# A minibinder against a Flavobacteriaceae NlpC/P60 protein

The surface covered by this 94-residue minibinder had two main parts: an extended strand near the N-terminus of the target, an NlpC/P60 family protein from Flavobacteriaceae, and a neighboring helical face rich in aromatic side chains. All structures and effects described here came from computation, and none was measured in an experiment.

Target sequence: MYDKPNDLESQPEFSKEETIFTAEQTNYTFRDSIVEYGMNLLGTPYVTAGNGKEGFDCSGYIYFVFQHFDIEVPRSTAGYENFGTEIPIEKVRKGDLLLFLSPTRDAIGHIGIVSAANGNESDFIHATSGSEMKVVITSLSNEGYTRRFVKAIRVL

Starting binder: QKFIPLGSKKDKKTGRYLLVYAIIKEGKKFVDVKIILIMKSGKSTIFKIRFKKKYLKKFEKFLKKLKKKLKKVKEEKLEKVITEEILKFVESLN

Computed backbone of the complex, before any changes:
């Protein structure tokens, strides 16, 4: 049985007068879709209790992204205590959630979506009320987040 | 760029998703669109379309009709139906 060549180029299904249509099989995943959608929201302002395109708080951003894909997640950080499946940080994947302590309370107070999995150096997308006051990407190796890191969870 | 959901369904037994959506990127002269189909099997297809910006409103109407049509299409026929409908759209452009 013959396999296809590994580096196939797409051939257009249609090409006429600068209009092009191609279709191709790919390794694109549901996790890629969620993260790409979340990345499209970079720069959106932080707004207390926000969960819409005008602005988000941290859990509102998570809620907005996952609701777009019809995935139920808690609206508040408090709802995350017993939510999802805990994953060792070394085994996180794109689309998993990182949970952090509040800076001032002994409780979960912040959440981000893994955008690039790299164990304890993973990147995550989040809406932060810190100096940035918007949706940004941060590394888990950032000292303030490393210190407050509680666990990673999988909801997909 | 703009994300437009075209359909989703979770397989309650396996937890896997069927997902169809479009990403529209509006440039200066052209619109680039990706329609992504992710099947419950894990197989995925990306349909890439480029057309002149003047056809964007026509394309948005096409997407609304496509969304309605896909609700009635069995998963195993989605790739074929999406291909055929996109071909009809692009062939309708002068």
């Amino acid at each position: 049985m013959y396999d296809k060549p590994n580096d196939l180029e797409s051939q257009p299904e249609f090409s006429k007068e600068e209009t092009i249509f191609t279709a191709e099989q790919t390794n694109y995943t549901f996790r890629d879709s969620i993260v790409e959608y979340g990345m499209n929201l970079l720069g959106t302002p932080y707004v207390t209790a926000g969960n819409g395109k005008e602005g988000f708080d941290c859990s509102g951003y998570i809620y907005f992204v996952f609701q777009h894909f019809d995935i139920e997640v808690p609206r508040s950080t408090a709802g995350y205590e017993n939510f999802g499946t805990e994953i060792p940080i070394e085994k996180v994947r794109k689309g998993d959630l990182l949970l952090f302590l509040s800076p001032t309370r002994d409780a979960i107070g912040h959440i981000g979506i893994v955008s690039a999995a790299n164990g304890n150096e993973s990147d995550f997308i989040h809406a932060t009320s810190g100096s940035e006051m918007k949706v940004v990407i941060t590394s888990l190796s950032n000292e303030g987040y490393t210190r407050r890191f509680v666990k990673a969870i999988r909801v997909l | 760029q703009k994300f437009i959901p075209l359909g989703s369904k979770k397989d309650k037994k396996t937890g896997r998703y069927l997902l169809v959506y479009a990403i529209i990127k509006e440039g200066k002269k052209f619109v680039d669109v990706k329609i992504i189909l992710i099947m419950k099997s894990g197989k995925s297809t990306i349909f890439k379309i480029r057309f002149k910006k003047k056809y964007l409103k026509k394309f948005e109407k096409f997407l609304k009709k496509l969304k309605k049509k896909l609700k009635k299409v069995k998963e195993e026929k989605l790739e074929k139906v999406i291909t055929e409908e996109i071909l009809k759209f692009v062939e309708s452009l002068n």

At the start, the binder's strand 4 paired with the target's strand through backbone hydrogen bonds to Ile20, Thr22, Glu24 and Thr26, while its helix 2 covered target Phe21. Binder strands 1 and 2 lay over the helical face, around target Phe30, Tyr37, His68 and Phe69. Each step modified the incumbent, meaning the best design up to that point, and was judged against it.

## Binder strands 1 and 2

The first step was S8T in strand 1, where the serine only grazed target Asp70. Relative to the starting design, predicted binding improved, and Thr8 was carried forward. The threonine hydrogen-bonded to the backbone of target Phe69 and rested against that residue, while binder Tyr17 picked up target Leu156. Threonine keeps the hydroxyl, adds a methyl group and favors strands, which probably helped it settle against the target.

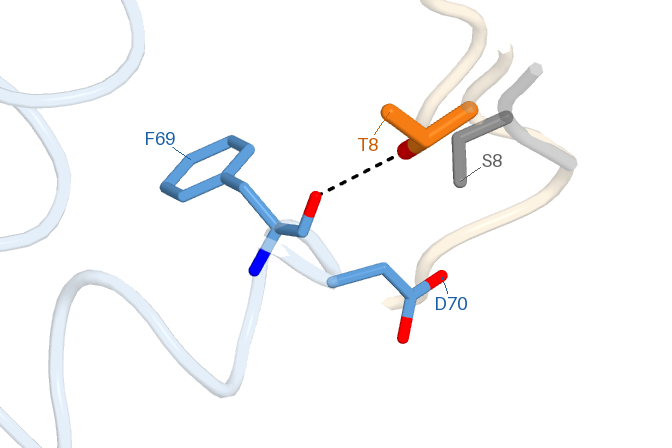
The S8T replacement beside target Phe69 and Asp70, with the old side chain gray, the new one orange and target residues blue. Only one of the repeated predictions is pictured each time, with dashes for its possible hydrogen bonds; the text counts only contacts that most of the models share.

Next came K25E, at a strand 2 lysine with no lasting contact to the target. With this replacement, the computed verdict was impairment, and Lys25 stayed. The glutamate found no partner either, and binder Ile46 lost touch with target Tyr28. The contacts offered no clear explanation.

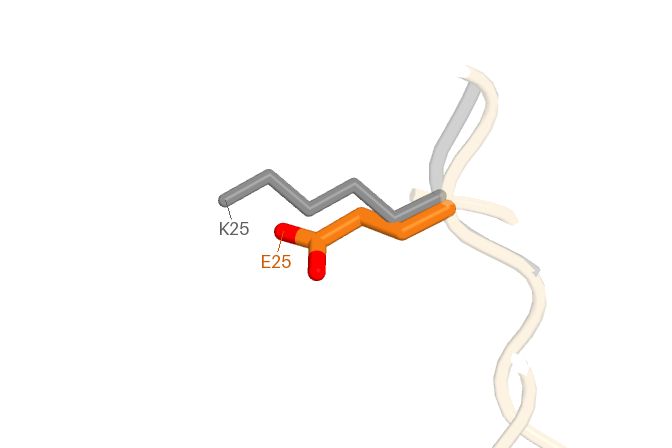
The K25E replacement, with no target residue near enough to be drawn.

## Strands 3 and 4 along the target's strand

Step 3 combined I38P and K48H. Binder Ile38, in strand 3, lay against target Thr29 and Phe30. Lys48, in strand 4, paired its backbone with target Thr22 and formed a salt bridge to Glu24. Modeling suggested that the binder lost much of its affinity, so neither was kept. Pro38 no longer held the target, His48 retained only the backbone bond, and contacts across the helical face rearranged. Proline lacks the amide hydrogen that sheets rely on, making it a suspect, although this step could not separate it from the lost salt bridge.

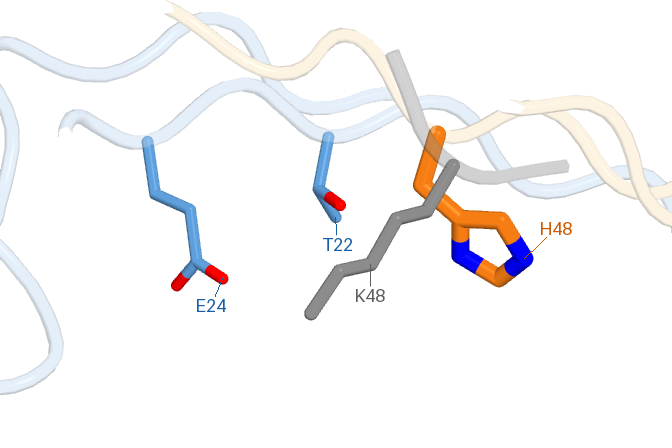
The K48H replacement with target Thr22 and Glu24.

Step 4 applied I38P with K43G and V90I. Besides Ile38 on target Thr29 and Phe30, this involved binder Lys43, which brushed Gln25, and Val90 in helix 2, which touched Phe14 and Thr19. Predicted binding deteriorated sharply, and the incumbent stood. Pro38 again lost its contacts, Gly43 skimmed target Thr26 through Thr29, and Ile90 traded Phe14 for Phe21. Binder Ser44 also lost some of its hydrogen bonding to Thr26. Proline was common to both large losses, which strengthened the suspicion without proving it.

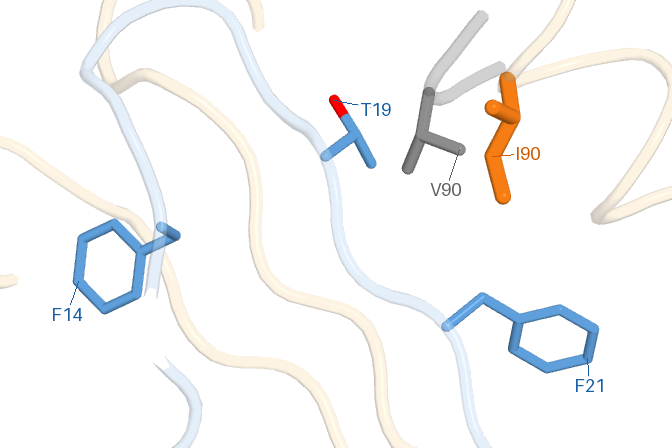
The V90I replacement among target Phe14, Thr19 and Phe21.

Step 5 brought L19H, I46K and E91D. Binder Leu19, in strand 2, sat against target Phe30 and Phe69. Ile46 paired its backbone with Glu24 and leaned on Thr26 and Tyr28, and Glu91 touched Phe14. The computed verdict was severe impairment, and the set was dropped. His19 still reached both phenylalanines, Lys46 lost Tyr28, and Asp91 was left with only glancing contacts. A polar imidazole may have suited the aromatic patch poorly, but the blame could not be assigned to one replacement.

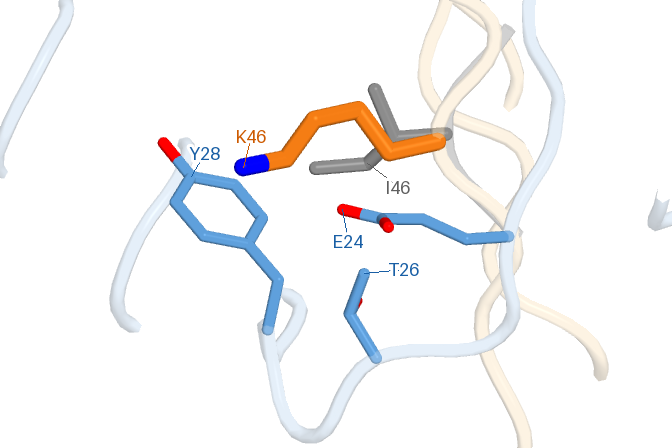
The I46K replacement with target Glu24, Thr26 and Tyr28.

Step 6 paired S44I with K48M. Binder Ser44 was backbone-paired with target Thr26 and made further hydrogen bonds to that residue and to the Tyr28 backbone, while Lys48 held Thr22 and Glu24. Modeling suggested a large loss of affinity, and both were discarded. The variant could not be placed reliably on the target, so there were no new contacts to read. Isoleucine is bulkier than serine and has no hydroxyl, so it plausibly disrupted this end of the strand pairing, though Met48 may have contributed.

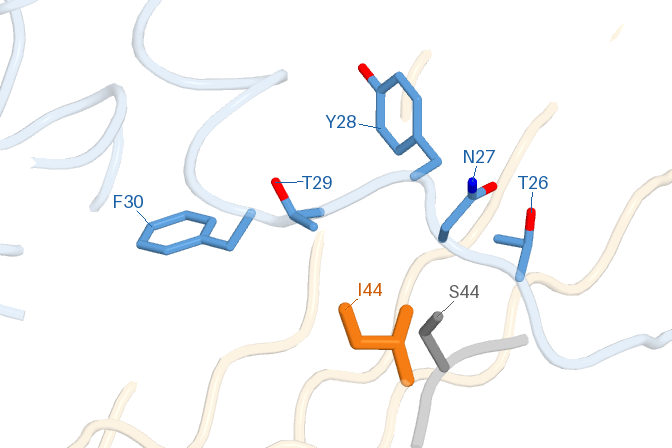
The S44I replacement alongside target Thr26 through Phe30.

## The helical face and the Thr26 end of the strand

Step 7 was L19V alone, at the binder leucine that touched target Phe30 and Phe69. Relative to the incumbent, predicted binding deteriorated, so Leu19 remained. Valine kept Phe30 but lost Phe69, and a new contact between binder Phe3 and target His68 did not compensate. Both side chains are hydrophobic, so the likely issue was reach: valine was too short to span the two rings.

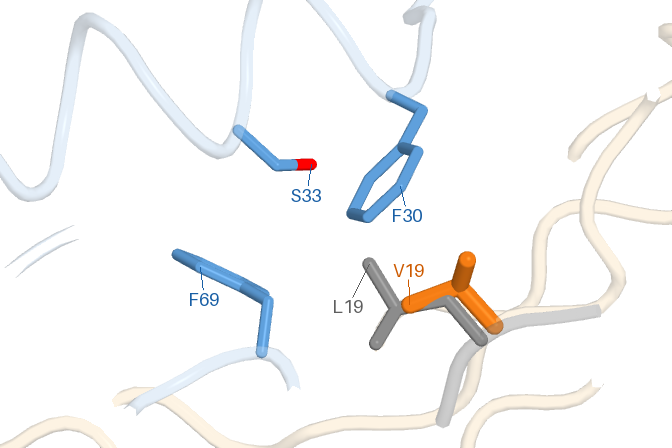
The L19V replacement facing target Phe30, Ser33 and Phe69.

Step 8 combined S44L and F51Q. Binder Ser44 hydrogen-bonded to target Thr26 and Tyr28, whereas Phe51 had only a marginal contact with Thr19. The computed verdict was heavy impairment, and the incumbent was retained. No dependable bound arrangement emerged. Both variants with a larger hydrophobic residue at position 44 had now behaved this way, suggesting a need for a small hydroxyl side chain. Neither isolated it, however, and losing Phe51 might have disturbed the binder's own fold.

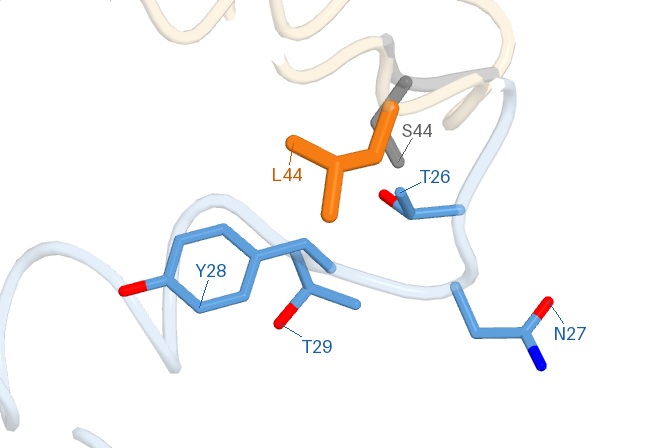
The S44L replacement, overlaid on the incumbent's pose, with target Thr26 through Thr29.

Step 9 introduced K34N and E79N. Binder Lys34, in strand 3, formed a salt bridge with target Glu36, and Glu79, in helix 2, lightly brushed Gln25. Modeling suggested that the binder lost affinity, and neither was adopted. Neither asparagine held on to the target, and binder Ile46 shifted from Tyr28 toward Glu24. Loss of the salt bridge was the simplest reading, since asparagine is short and uncharged, but E79N could not be excluded.

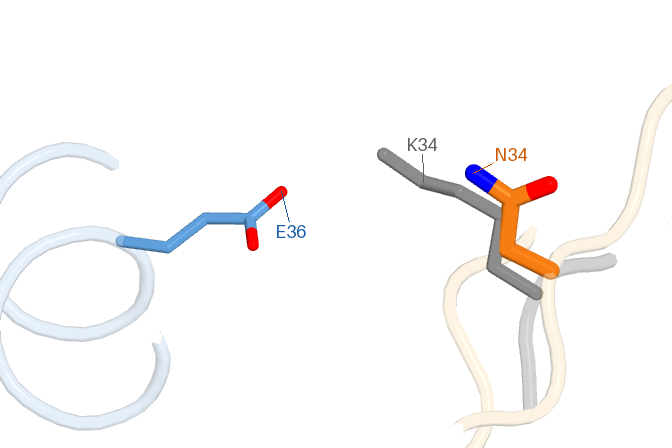
The K34N replacement near target Glu36.

Step 10 tried K34R with K43G, replacing the binder lysine that bridged to target Glu36 and the one that skimmed Gln25. Predicted binding improved, and both joined the incumbent. Arg34 maintained the salt bridge and Gly43 made no persistent contact, while binder Tyr17 lost target Leu156 and Ile38 lost Phe30. Arginine's broad guanidinium group may have engaged the carboxylate better, or glycine may have eased the backbone beside Ser44. The contacts alone did not account for the gain.

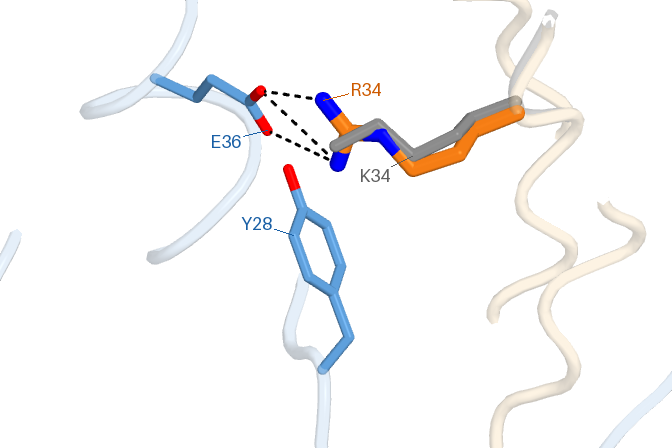
The K34R replacement with target Tyr28 and Glu36.

Step 11 joined L19D to R50K. Binder Leu19 lay on target Phe30 and Phe69, and Arg50 paired its backbone with Ile20. With these introduced, the computed verdict was major impairment, so the incumbent stayed. Lys50 preserved the backbone bond. Asp19 kept Phe30 and hydrogen-bonded to target Ser33 but lost Phe69, and binder Tyr21 let go of target His68. Burying a carboxylate against aromatic rings probably cost more than the new hydrogen bond returned, although R50K was not tested separately.

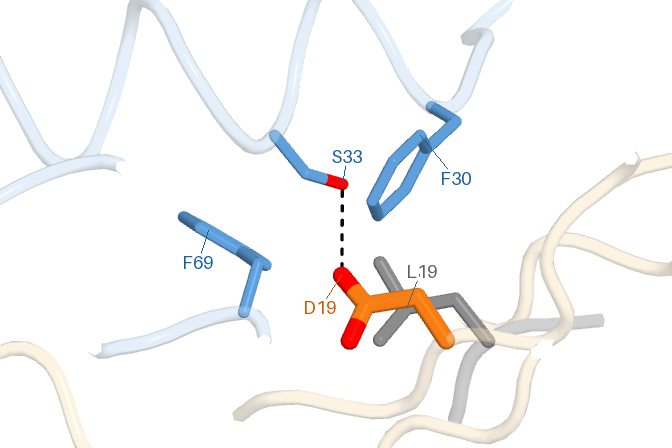
The L19D replacement beside target Phe30, Ser33 and Phe69.

## Around target Phe21 and across the sheet

Step 12 made F30R and F47W. The binder's own Phe30 touched target Glu18, and its Phe47 covered target Phe21 and Ala23. Modeling suggested that the binder roughly retained its affinity, which did not displace the incumbent. Trp47 reached the same partners, while Arg30 formed no stable contact, even with Glu18. Elsewhere, gains such as binder Arg50 against target Ile20 came with losses such as binder Thr83 leaving Phe21. Position 47 apparently had room for a larger ring.

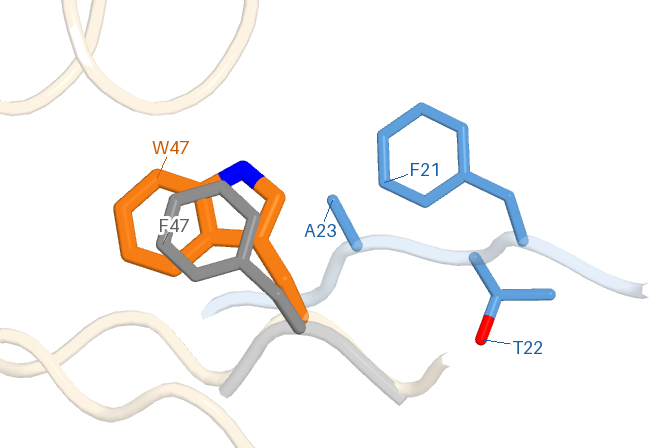
The F47W replacement over target Phe21, Thr22 and Ala23.

Step 13 comprised L19M, I49S and I86L. Binder Leu19 touched target Phe30 and Phe69, Ile49 grazed Ile20 and Phe21, and Ile86 rested on Phe21. Predicted binding deteriorated greatly, and all were dropped. The complex could not be modeled with confidence, leaving the cause open. Methionine and leucine preserved hydrophobic character, but their different shapes may have mattered, and Ser49 may have weakened the nonpolar packing beneath strand 4.

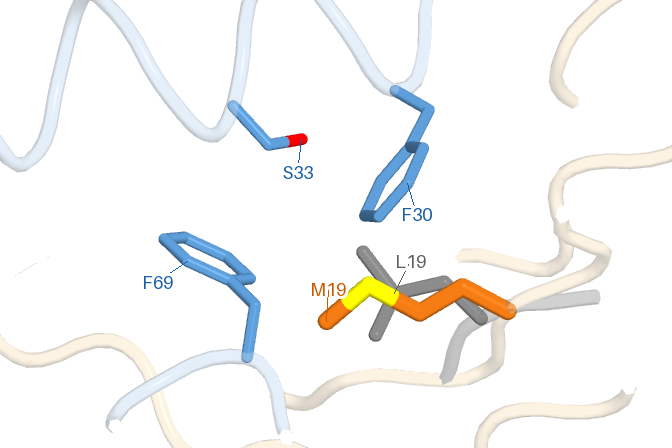
The L19M replacement with target Phe30, Ser33 and Phe69.

Step 14 coupled F3Y with E91H. Binder Phe3 lay across target Glu36, Tyr37 and Asn40, and Glu91 touched Phe14. The computed verdict was essentially no change, and the incumbent remained. Tyr3 kept the same partners and added a hydrogen bond to Asn40, while His91 still touched Phe14. If the new bond was exposed, it may merely have replaced one with water.

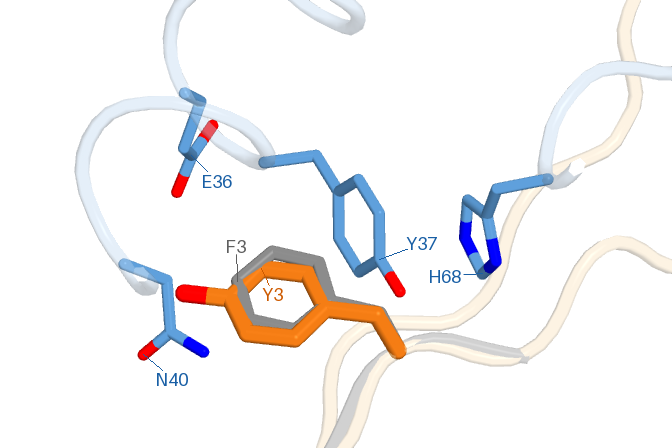
The F3Y replacement among target Glu36, Tyr37, Asn40 and His68.

Step 15 introduced R16E, I46E and E91D. Binder Arg16 had no regular partner on the target, Ile46 paired with Glu24 and leaned on Thr26 and Tyr28, and Glu91 touched Phe14. Modeling suggested that the binder gained affinity, and this became the incumbent. Glu46 kept only the backbone bond, Glu16 and Asp91 made no lasting contacts, and binder Tyr17 regained target Leu156. The contacts explained little. Adding negative charge might have eased repulsion within this lysine-rich binder, but no replacement could be credited individually, and E91D had also been part of the large predicted loss in step 5.

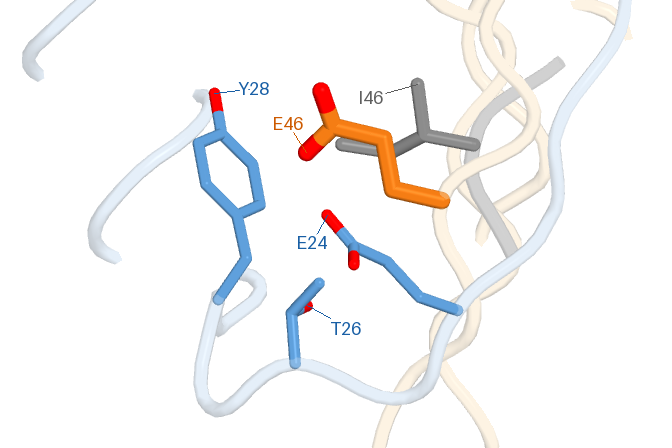
The I46E replacement with target Glu24, Thr26 and Tyr28.

Step 16 tested K48H alone. By then, binder Lys48 showed its backbone bond to target Thr22 but no salt bridge. Relative to the incumbent, predicted binding persisted about unchanged, and lysine was kept. His48 made the same backbone bond, so the side chain seemed to matter little here. That pointed further toward I38P in step 3, with the caveat that Lys48 had still bridged to Glu24 in that earlier background.

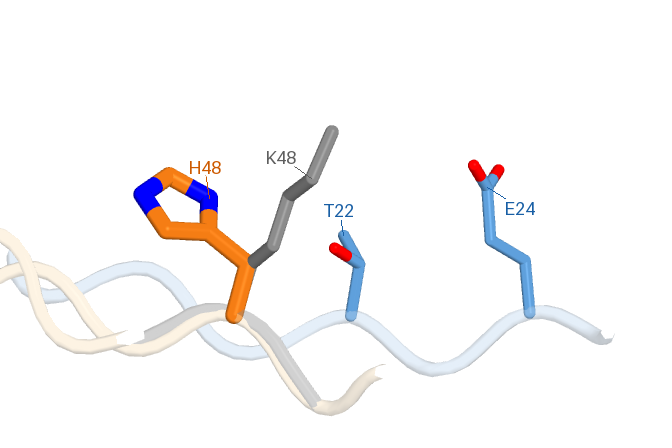
The K48H replacement next to target Thr22 and Glu24.

## The whole interface

The best design was the one from step 15, carrying S8T, R16E, K34R, K43G, I46E and E91D. Its predicted binding was far better than that of the start, and its interface was modeled with confidence.

Final binder: QKFIPLGTKKDKKTGEYLLVYAIIKEGKKFVDVRIILIMKSGGSTEFKIRFKKKYLKKFEKFLKKLKKKLKKVKEEKLEKVITEEILKFVDSLN

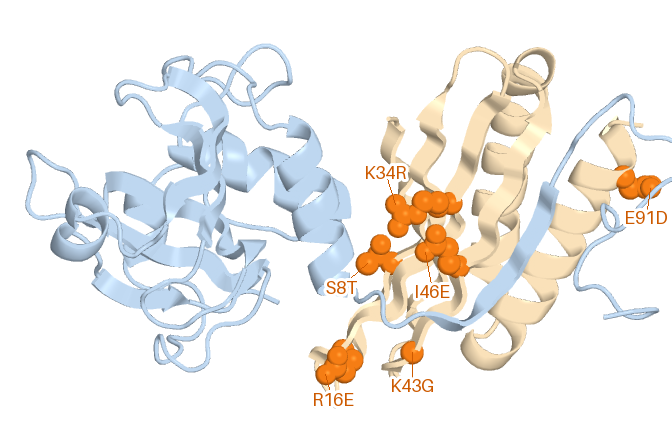
The final complex, with the target pale blue, the binder pale orange and the side chains that differ from the start as orange spheres.

Along the target's strand, the predictions favored intact backbone pairing from binder positions 44, 46, 48 and 50, with a small hydroxyl side chain at 44 for target Thr26 and Tyr28. Side chains at 46 and 48 were more negotiable, with glutamate accepted at the former and histidine at the latter. Target Phe21 stayed covered by an aromatic residue at binder position 47, together with Thr83, Ile86 and Leu87.

On the helical face, the predictions favored binder Leu19 spanning target Phe30 and Phe69, threonine at 8 for the Phe69 backbone, an aromatic ring at 3, and a long positive side chain at 34 for target Glu36. Binder Tyr17 and Tyr21 completed that face but were never varied. The changes to avoid were valine at 19 and glutamate at 25, each unfavorable alone, and, on the evidence of combined replacements, polar residues at 19, proline at 38, bulky hydrophobic residues at 44 and loss of the charge at 34.